# Designing a minibinder against a bacterial transposase domain

A tyrosine on one of the target's helices lies within reach of both helices of an 81-residue minibinder, near a pair of phenylalanines and several positively charged side chains. The target is a bacterial transposase InsH N-terminal domain-containing protein.

Target sequence: MKAKNNKAGLLFQQPLKPLVNPDHSLVQLSEVVNWSRFEEKFGSLYSPDSGRPAKPIRLMVGLQYLKYTFNLSDEAIVAGWVENPYWQYFCGERYFQHEPPIESFLKNQ

Starting binder: DEKDRERRLRKIFRKARDVKDEKLFIEVLKEQVEEYKKKKKDSKDDEKYIKILEKAIKDLEKNFEKMIKKFIKAIEKFAKD

Predicted complex (target, then binder):
Amino acid sequence: MKAKNNKAGLLFQQPLKPLVNPDHSLVQLSEVVNWSRFEEKFGSLYSPDSGRPAKPIRLMVGLQYLKYTFNLSDEAIVAGWVENPYWQYFCGERYFQHEPPIESFLKNQ
Amino acid sequence: DEKDRERRLRKIFRKARDVKDEKLFIEVLKEQVEEYKKKKKDSKDDEKYIKILEKAIKDLEKNFEKMIKKFIKAIEKFAKD
């Protein structure tokens, strides 16, 4: 957001779908997985605190999948996610993210 | 010392949580595969989806075996100390 120069071009959020190759294994898997079934099985582990929606289950489940598949630490997964559009797409993001997805989850789980 | 021992024990509990969560993750994918197979529909898309899921399960199971071996080694080291 640029309050000083309203006529400057907006920084576009980069959509992820045009950036990812649809034949990539993570893209194919993300289209097939029944994410609502994961919500059923893992939802009690991520109870909402304030009656607002908790962190998206797909984000949490996706990070777990990447962690298990690449056998990486929680910290390494978060660092890699910020740099990898395929990981972000798999985790349910629609636009490329420049900040870590969730730090408190990985530190306290 | 006691704090050092406590830190190593917390690390072992974290690994145990990861083992339990990955096992549940694999179970959820296997249930989805079985649901596709129970439909008994000759859909080309269903066969493709089953193959994609089965490959993910195979990859997870391979890494799960490695994680179990590392977990057992961590317990054995802690017990010997």

All structures and outcomes here come from a computational model and have not been checked by measurement. Substitutions always refer to the binder. Each candidate is made from, and compared with, the template, meaning the best design so far.

1. What does R14N+F25E+K66R do to the starting design? It is expected to hurt badly, and the model cannot place the binder reliably. Binder R14 and K66 have no lasting contacts, whereas F25, on the first helix, rests against target F38, F42, V61, Y65 and Y68. Trading that ring for a charge is the likeliest cause in this template.

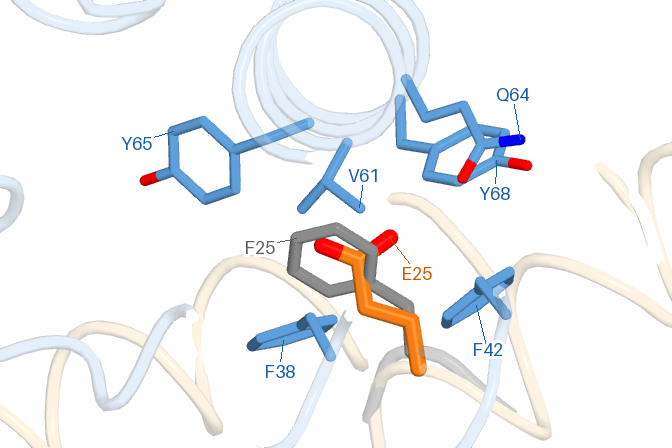
F25E overlaid on the template's pose near target F38, F42, V61 and Y68, with the old side chain gray, the new one orange and target residues blue. The close-ups each come from a single predicted structure, whose polar contacts are dashed; the text follows the consensus of the predictions, so the two can differ.

2. How does D21N+E35D fare? The predicted effect is neutral, so the template stays. Binder position 21 only grazes the target, charged or not, and the shorter D35 keeps the salt bridge to target R37. A new hydrogen bond from binder R14 to the backbone of target N108 brings no net gain.

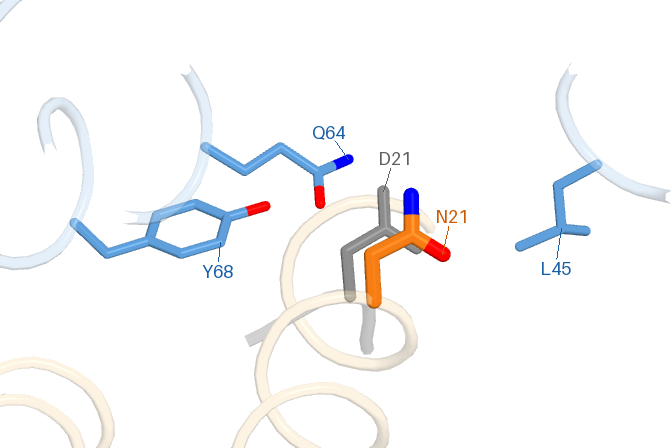
D21N with target L45, Q64 and Y68.

3. What follows from F25E+Q32M+N63G? The predicted effect is strongly negative, with no dependable binding pose. Besides the ring at 25, the binder gives up side chains that hydrogen-bond to the target's backbone: Q32 to target V32 and N34, and N63 to target Y68 and T69. Any of these losses could contribute.

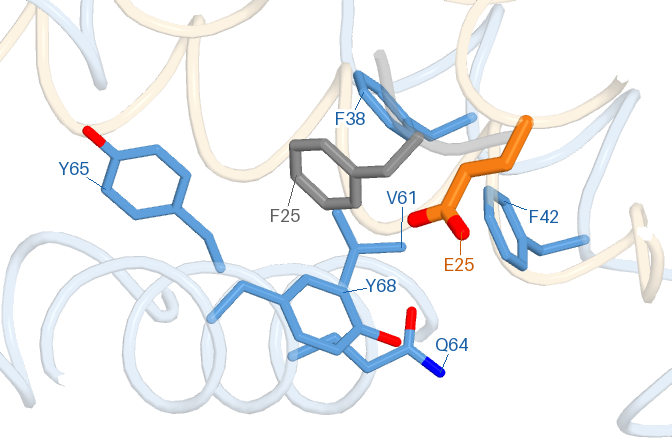
F25E overlaid on the template's pose near target F38, F42, V61 and Y65.

4. And Q32M+N63G alone? The pair is expected to make little difference and is not kept. Binder M32 lies against target V33, N34, R37 and F38, perhaps offsetting the lost hydrogen bonds, while G63 hardly reaches the target. This singles out F25E as the damaging addition in candidate 3.

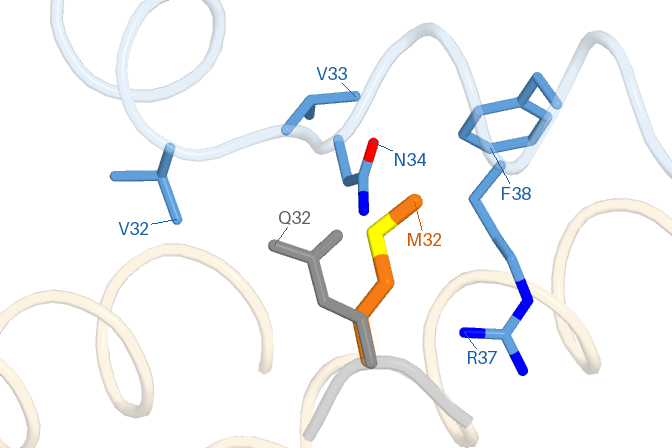
Q32M with target V33, N34, R37 and F38.

5. Where does R17T+D18W lead? The predicted result is about level with the template. Binder T17 removes a positive charge near target K67, but W18 gives up the salt bridge to that lysine and leans on target K67, Y68 and N71. Gains and losses may cancel.

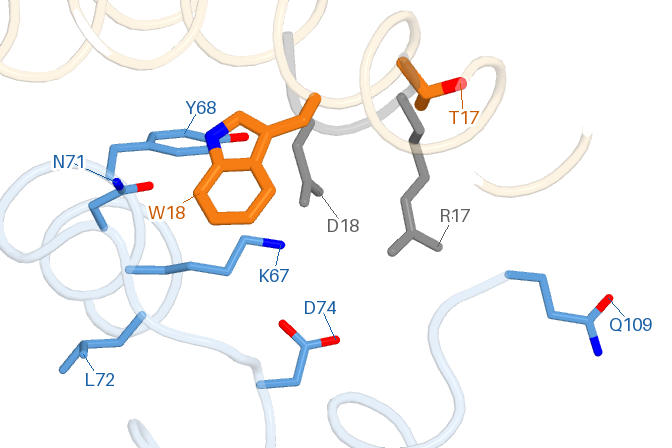
R17T and D18W with target K67, Y68 and N71.

6. What about R8I+F25E+E35D? This is expected to hurt severely, leaving the pose uncertain. Binder R8 has no regular partner and E35D was tolerated in candidate 2, so suspicion again falls on removing F25 from this template's hydrophobic contacts.

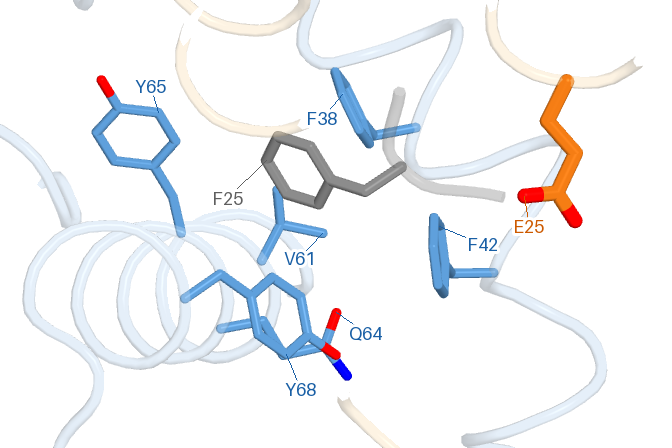
F25E overlaid on the template's pose near target F38, F42, Y65 and Y68.

7. How does D18Y+L24I+V28A compare? Its predicted effect is large and negative. Binder Y18 meets target Y68 but forfeits the K67 salt bridge, I24 touches target K41 and F42, and the small A28 no longer reaches target R37. Binder F25 also loses target F42. Looser packing along the first helix is plausible, though no substitution is isolated.

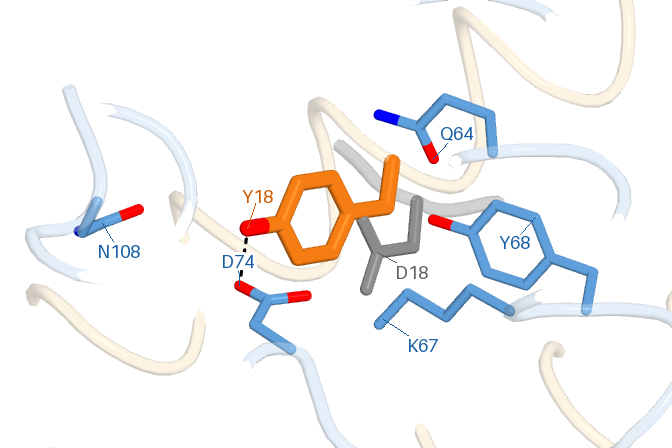
D18Y with target Q64, K67 and Y68.

8. What comes of R17H+L24F+Y49F? The combination is expected to hurt considerably, and no convincing complex emerges. In the template, binder L24 sits against target F42, and binder Y49 against target V32. A rigid ring at 24 may fit poorly, but the other changes cannot be excluded.

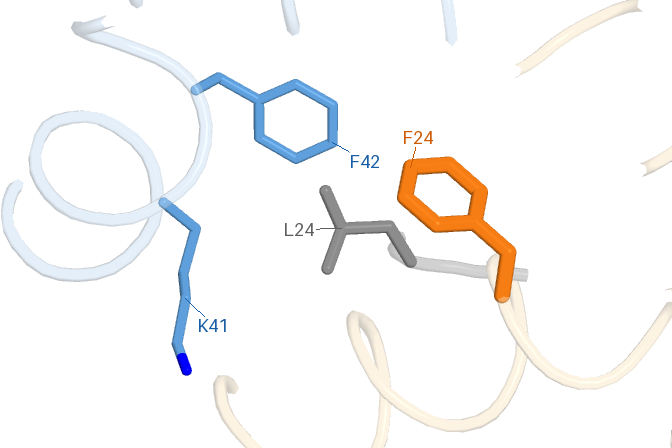
L24F overlaid on the template's pose near target K41 and F42.

9. What does R17Q+V28M do? Essentially no change is predicted. Binder Q17 drops the like charge near target K67, and the longer M28 adds target F42 to its neighbours. However, binder F25 loses that same ring and binder E31 loses its salt bridge to target K41, so the substitutions seem only to redistribute contacts.

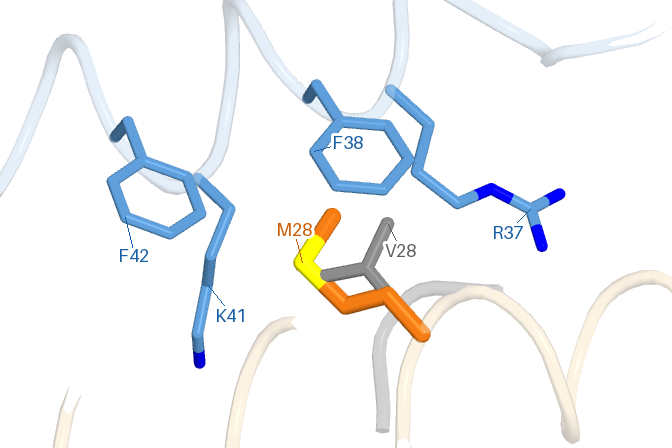
V28M with target R37, F38, K41 and F42.

10. How does R17Y+I52Y turn out? The predicted effect is sharply negative, with the binder's placement unresolved. On the second helix, binder I52 nestles against target Q28, L29 and V32, where a bulky tyrosine may not fit. Position 17 has accepted other replacements, although a ring there remains a possible cause.

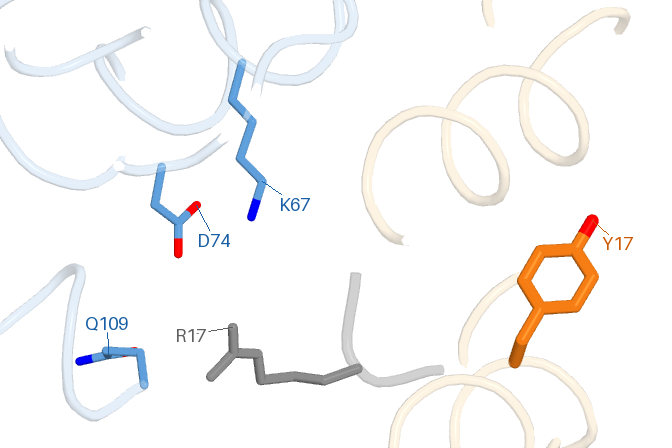
R17Y overlaid on the template's pose near target K67, D74 and Q109.

11. What is the effect of E22D+Y49L+K70Q? It is expected neither to help nor to hurt. Binder D22 still meets target Y68, L49 still covers target V32, and Q70 skims target N71 as the lysine did. Position 49 apparently does not need an aromatic ring.

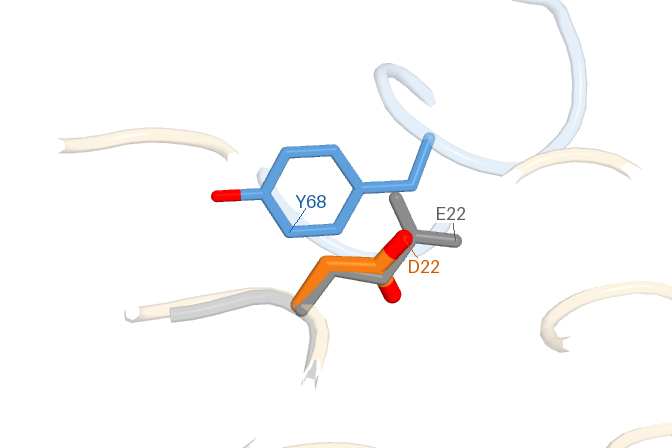
E22D with target Y68.

12. What happens with Y36W+I52L+L53K? A large negative effect is predicted, and the model settles on no trustworthy pose. Binder Y36 only brushes target V32, but I52 and L53 both press against it, with L53 also reaching target V33. Putting lysine against these valines is probably costly, and the other substitutions may add to the problem.

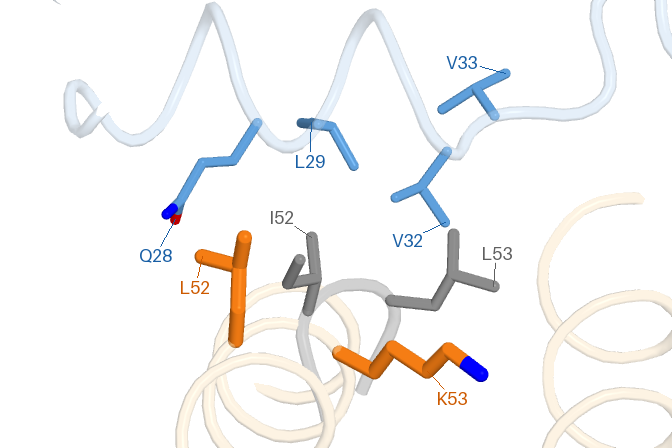
I52L and L53K overlaid on the template's pose near target L29, V32 and V33.

13. And Q32V+I52L+N63W? These are expected to hurt greatly, leaving the binding mode in doubt. Valine at binder 32 offers neither glutamine's hydrogen bonds nor methionine's reach, while tryptophan at 63 may crowd target Y68 and T69. I52L, shared with candidate 12, is also a suspect.

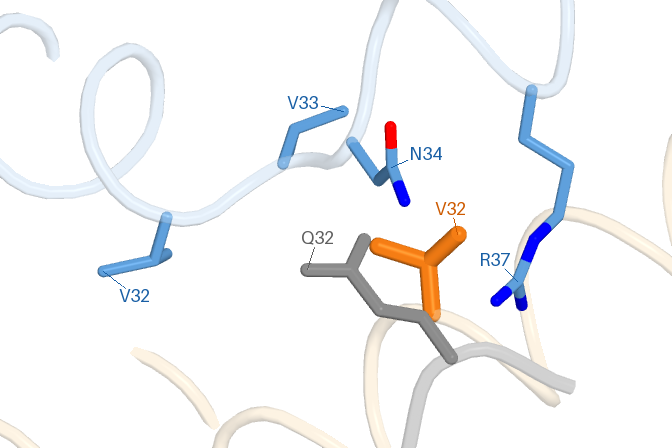
Q32V with target V32, V33, N34 and R37.

14. What does R17E+D21N+V28L bring? The predicted effect is positive, and this becomes the template. Binder E17 removes the like charge near target K67 without finding a steady partner. Binder N21 now rests on target F42, and L28 spans target F38, K41 and F42, although binder E31 loses its bridge to K41. Better coverage of F42 may explain the gain, but the three substitutions share the credit.

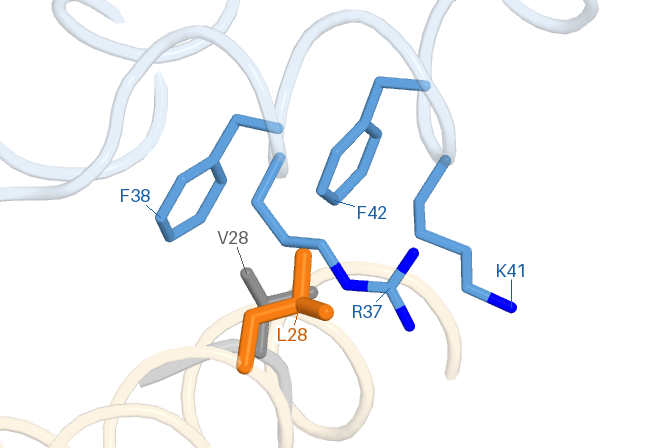
V28L with target F38, K41 and F42.

15. How does N21H+L28E+M67R fare? It is predicted to match the new template and is set aside. Binder H21 moves from target F42 to L45, E28 forms salt bridges with target R37 and K41, and binder R67 hydrogen-bonds to target N71 and the Y68 backbone. These polar gains may merely offset lost packing on F42 and the lost hydrogen bond from binder Q32 to target V32.

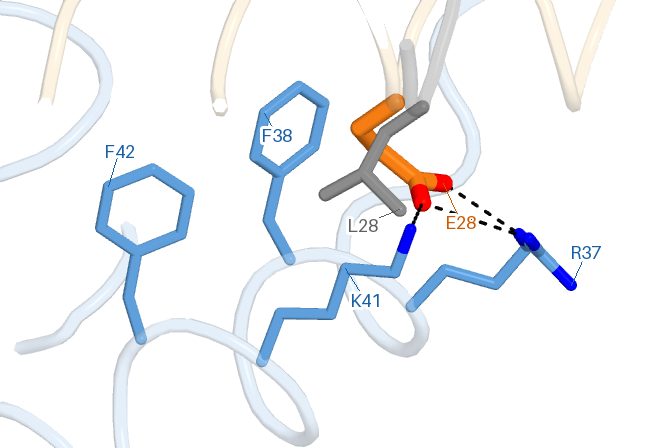
L28E with target R37, F38, K41 and F42.

16. What results from L28F+Q32F+A56L? The candidate is expected to hurt heavily, and no reliable pose is found. Each substitution enlarges a side chain already touching the target, including binder A56, which faces target L29 and Y65. Overcrowding is a reasonable inference.

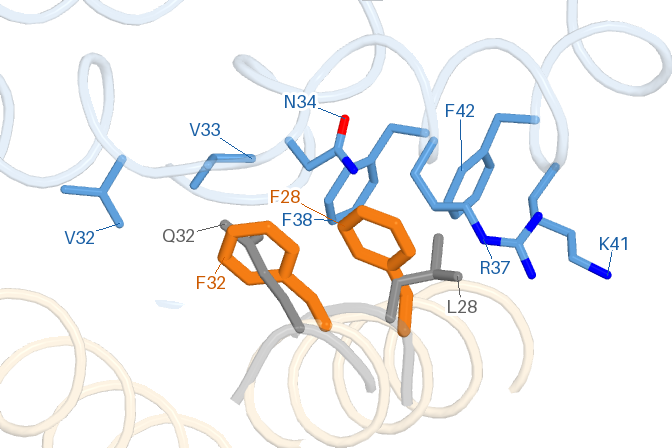
L28F and Q32F overlaid on the template's pose near target V33, N34, F38 and F42.

17. What about E6R+E22A+Q32M? The predicted effect is negligible, so the template stands. Binder position 6 has no steady contact, and even alanine at 22 reaches target Y68. As in candidate 4, binder M32 exchanges hydrogen bonds for packing against target R37 and F38.

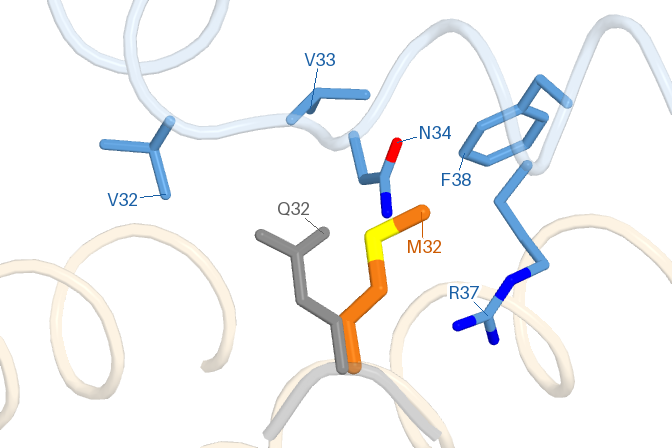
Q32M with target V33, N34, R37 and F38.

18. Where does E22A+N63G+K73R lead? It is expected to help, and all three substitutions carry forward. Binder A22 stays on target Y68 and N21 joins it, while G63 loses the backbone hydrogen bonds and R73 finds no lasting partner. Smaller side chains might ease the fit around Y68, but E22A and N63G each appeared in neutral candidates, and the contacts do not clearly explain the gain.

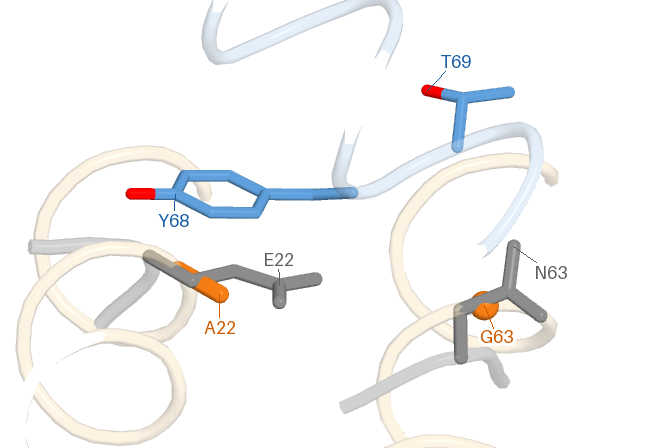
E22A and N63G with target Y68 and T69.

19. What does F25E+K66R do to this template? The predicted effect is positive, and the pair is kept. Binder E25 retains target F38, F42 and V61, though not Y65, and R66 adds a hydrogen bond to the backbone of target Y68. Binder D18 also hydrogen-bonds to Y68, N21 meets target Q64, and D59 meets target T69. Both substitutions were in candidate 1, so context seems decisive: with binder N21 and L28 now covering F42, the ring at 25 may be dispensable.

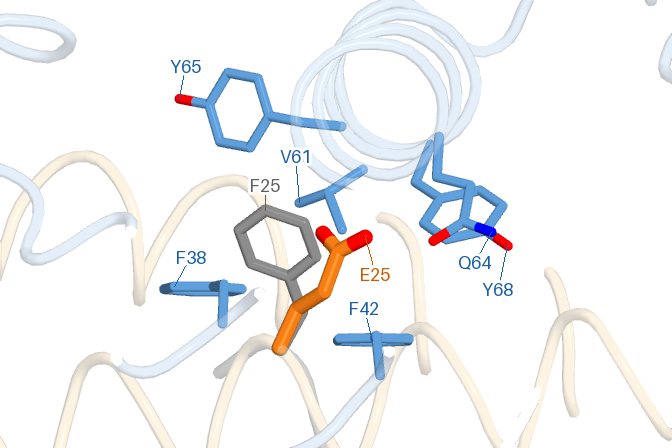
F25E with target F38, F42, V61 and Y65.

Candidate 19 is the best design overall, with a confidently modelled interface and a large predicted improvement over the start. It carries R17E+D21N+E22A+F25E+V28L+N63G+K66R+K73R.

Final binder: DEKDRERRLRKIFRKAEDVKNAKLEIELLKEQVEEYKKKKKDSKDDEKYIKILEKAIKDLEKGFERMIKKFIRAIEKFAKD

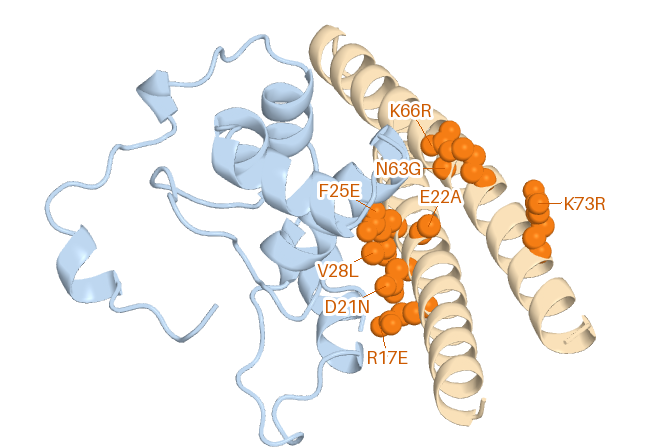
The final complex, with the target pale blue, the binder pale orange and side chains that differ from the start shown as orange spheres.

The predictions favor a binder that covers target F38 and F42 from positions 24, 25, 28 and 29, with leucines at 24, 28 and 29 and asparagine alongside at 21. Position 25 appears to need its phenylalanine in the starting context, and accepts glutamate only in the remodelled one. Target L29 and V32 suit hydrophobic side chains at binder 49, 52 and 53, with a small alanine at 56.

Around target Y68, the favored arrangement is small residues at binder 22 and 63, packing from L60 and M67, and hydrogen bonds from D18 and R66. At the edges, binder D18, E31 and R14 pair with target K67, R37 and D74 respectively, and binder 32 takes a long, flexible glutamine or methionine.

The predictions argue against crowding binder 24, 28, 32, 52 and 56 with larger side chains, reshaping I52, shrinking 28 to alanine or charging 53, though each warning comes from combined substitutions.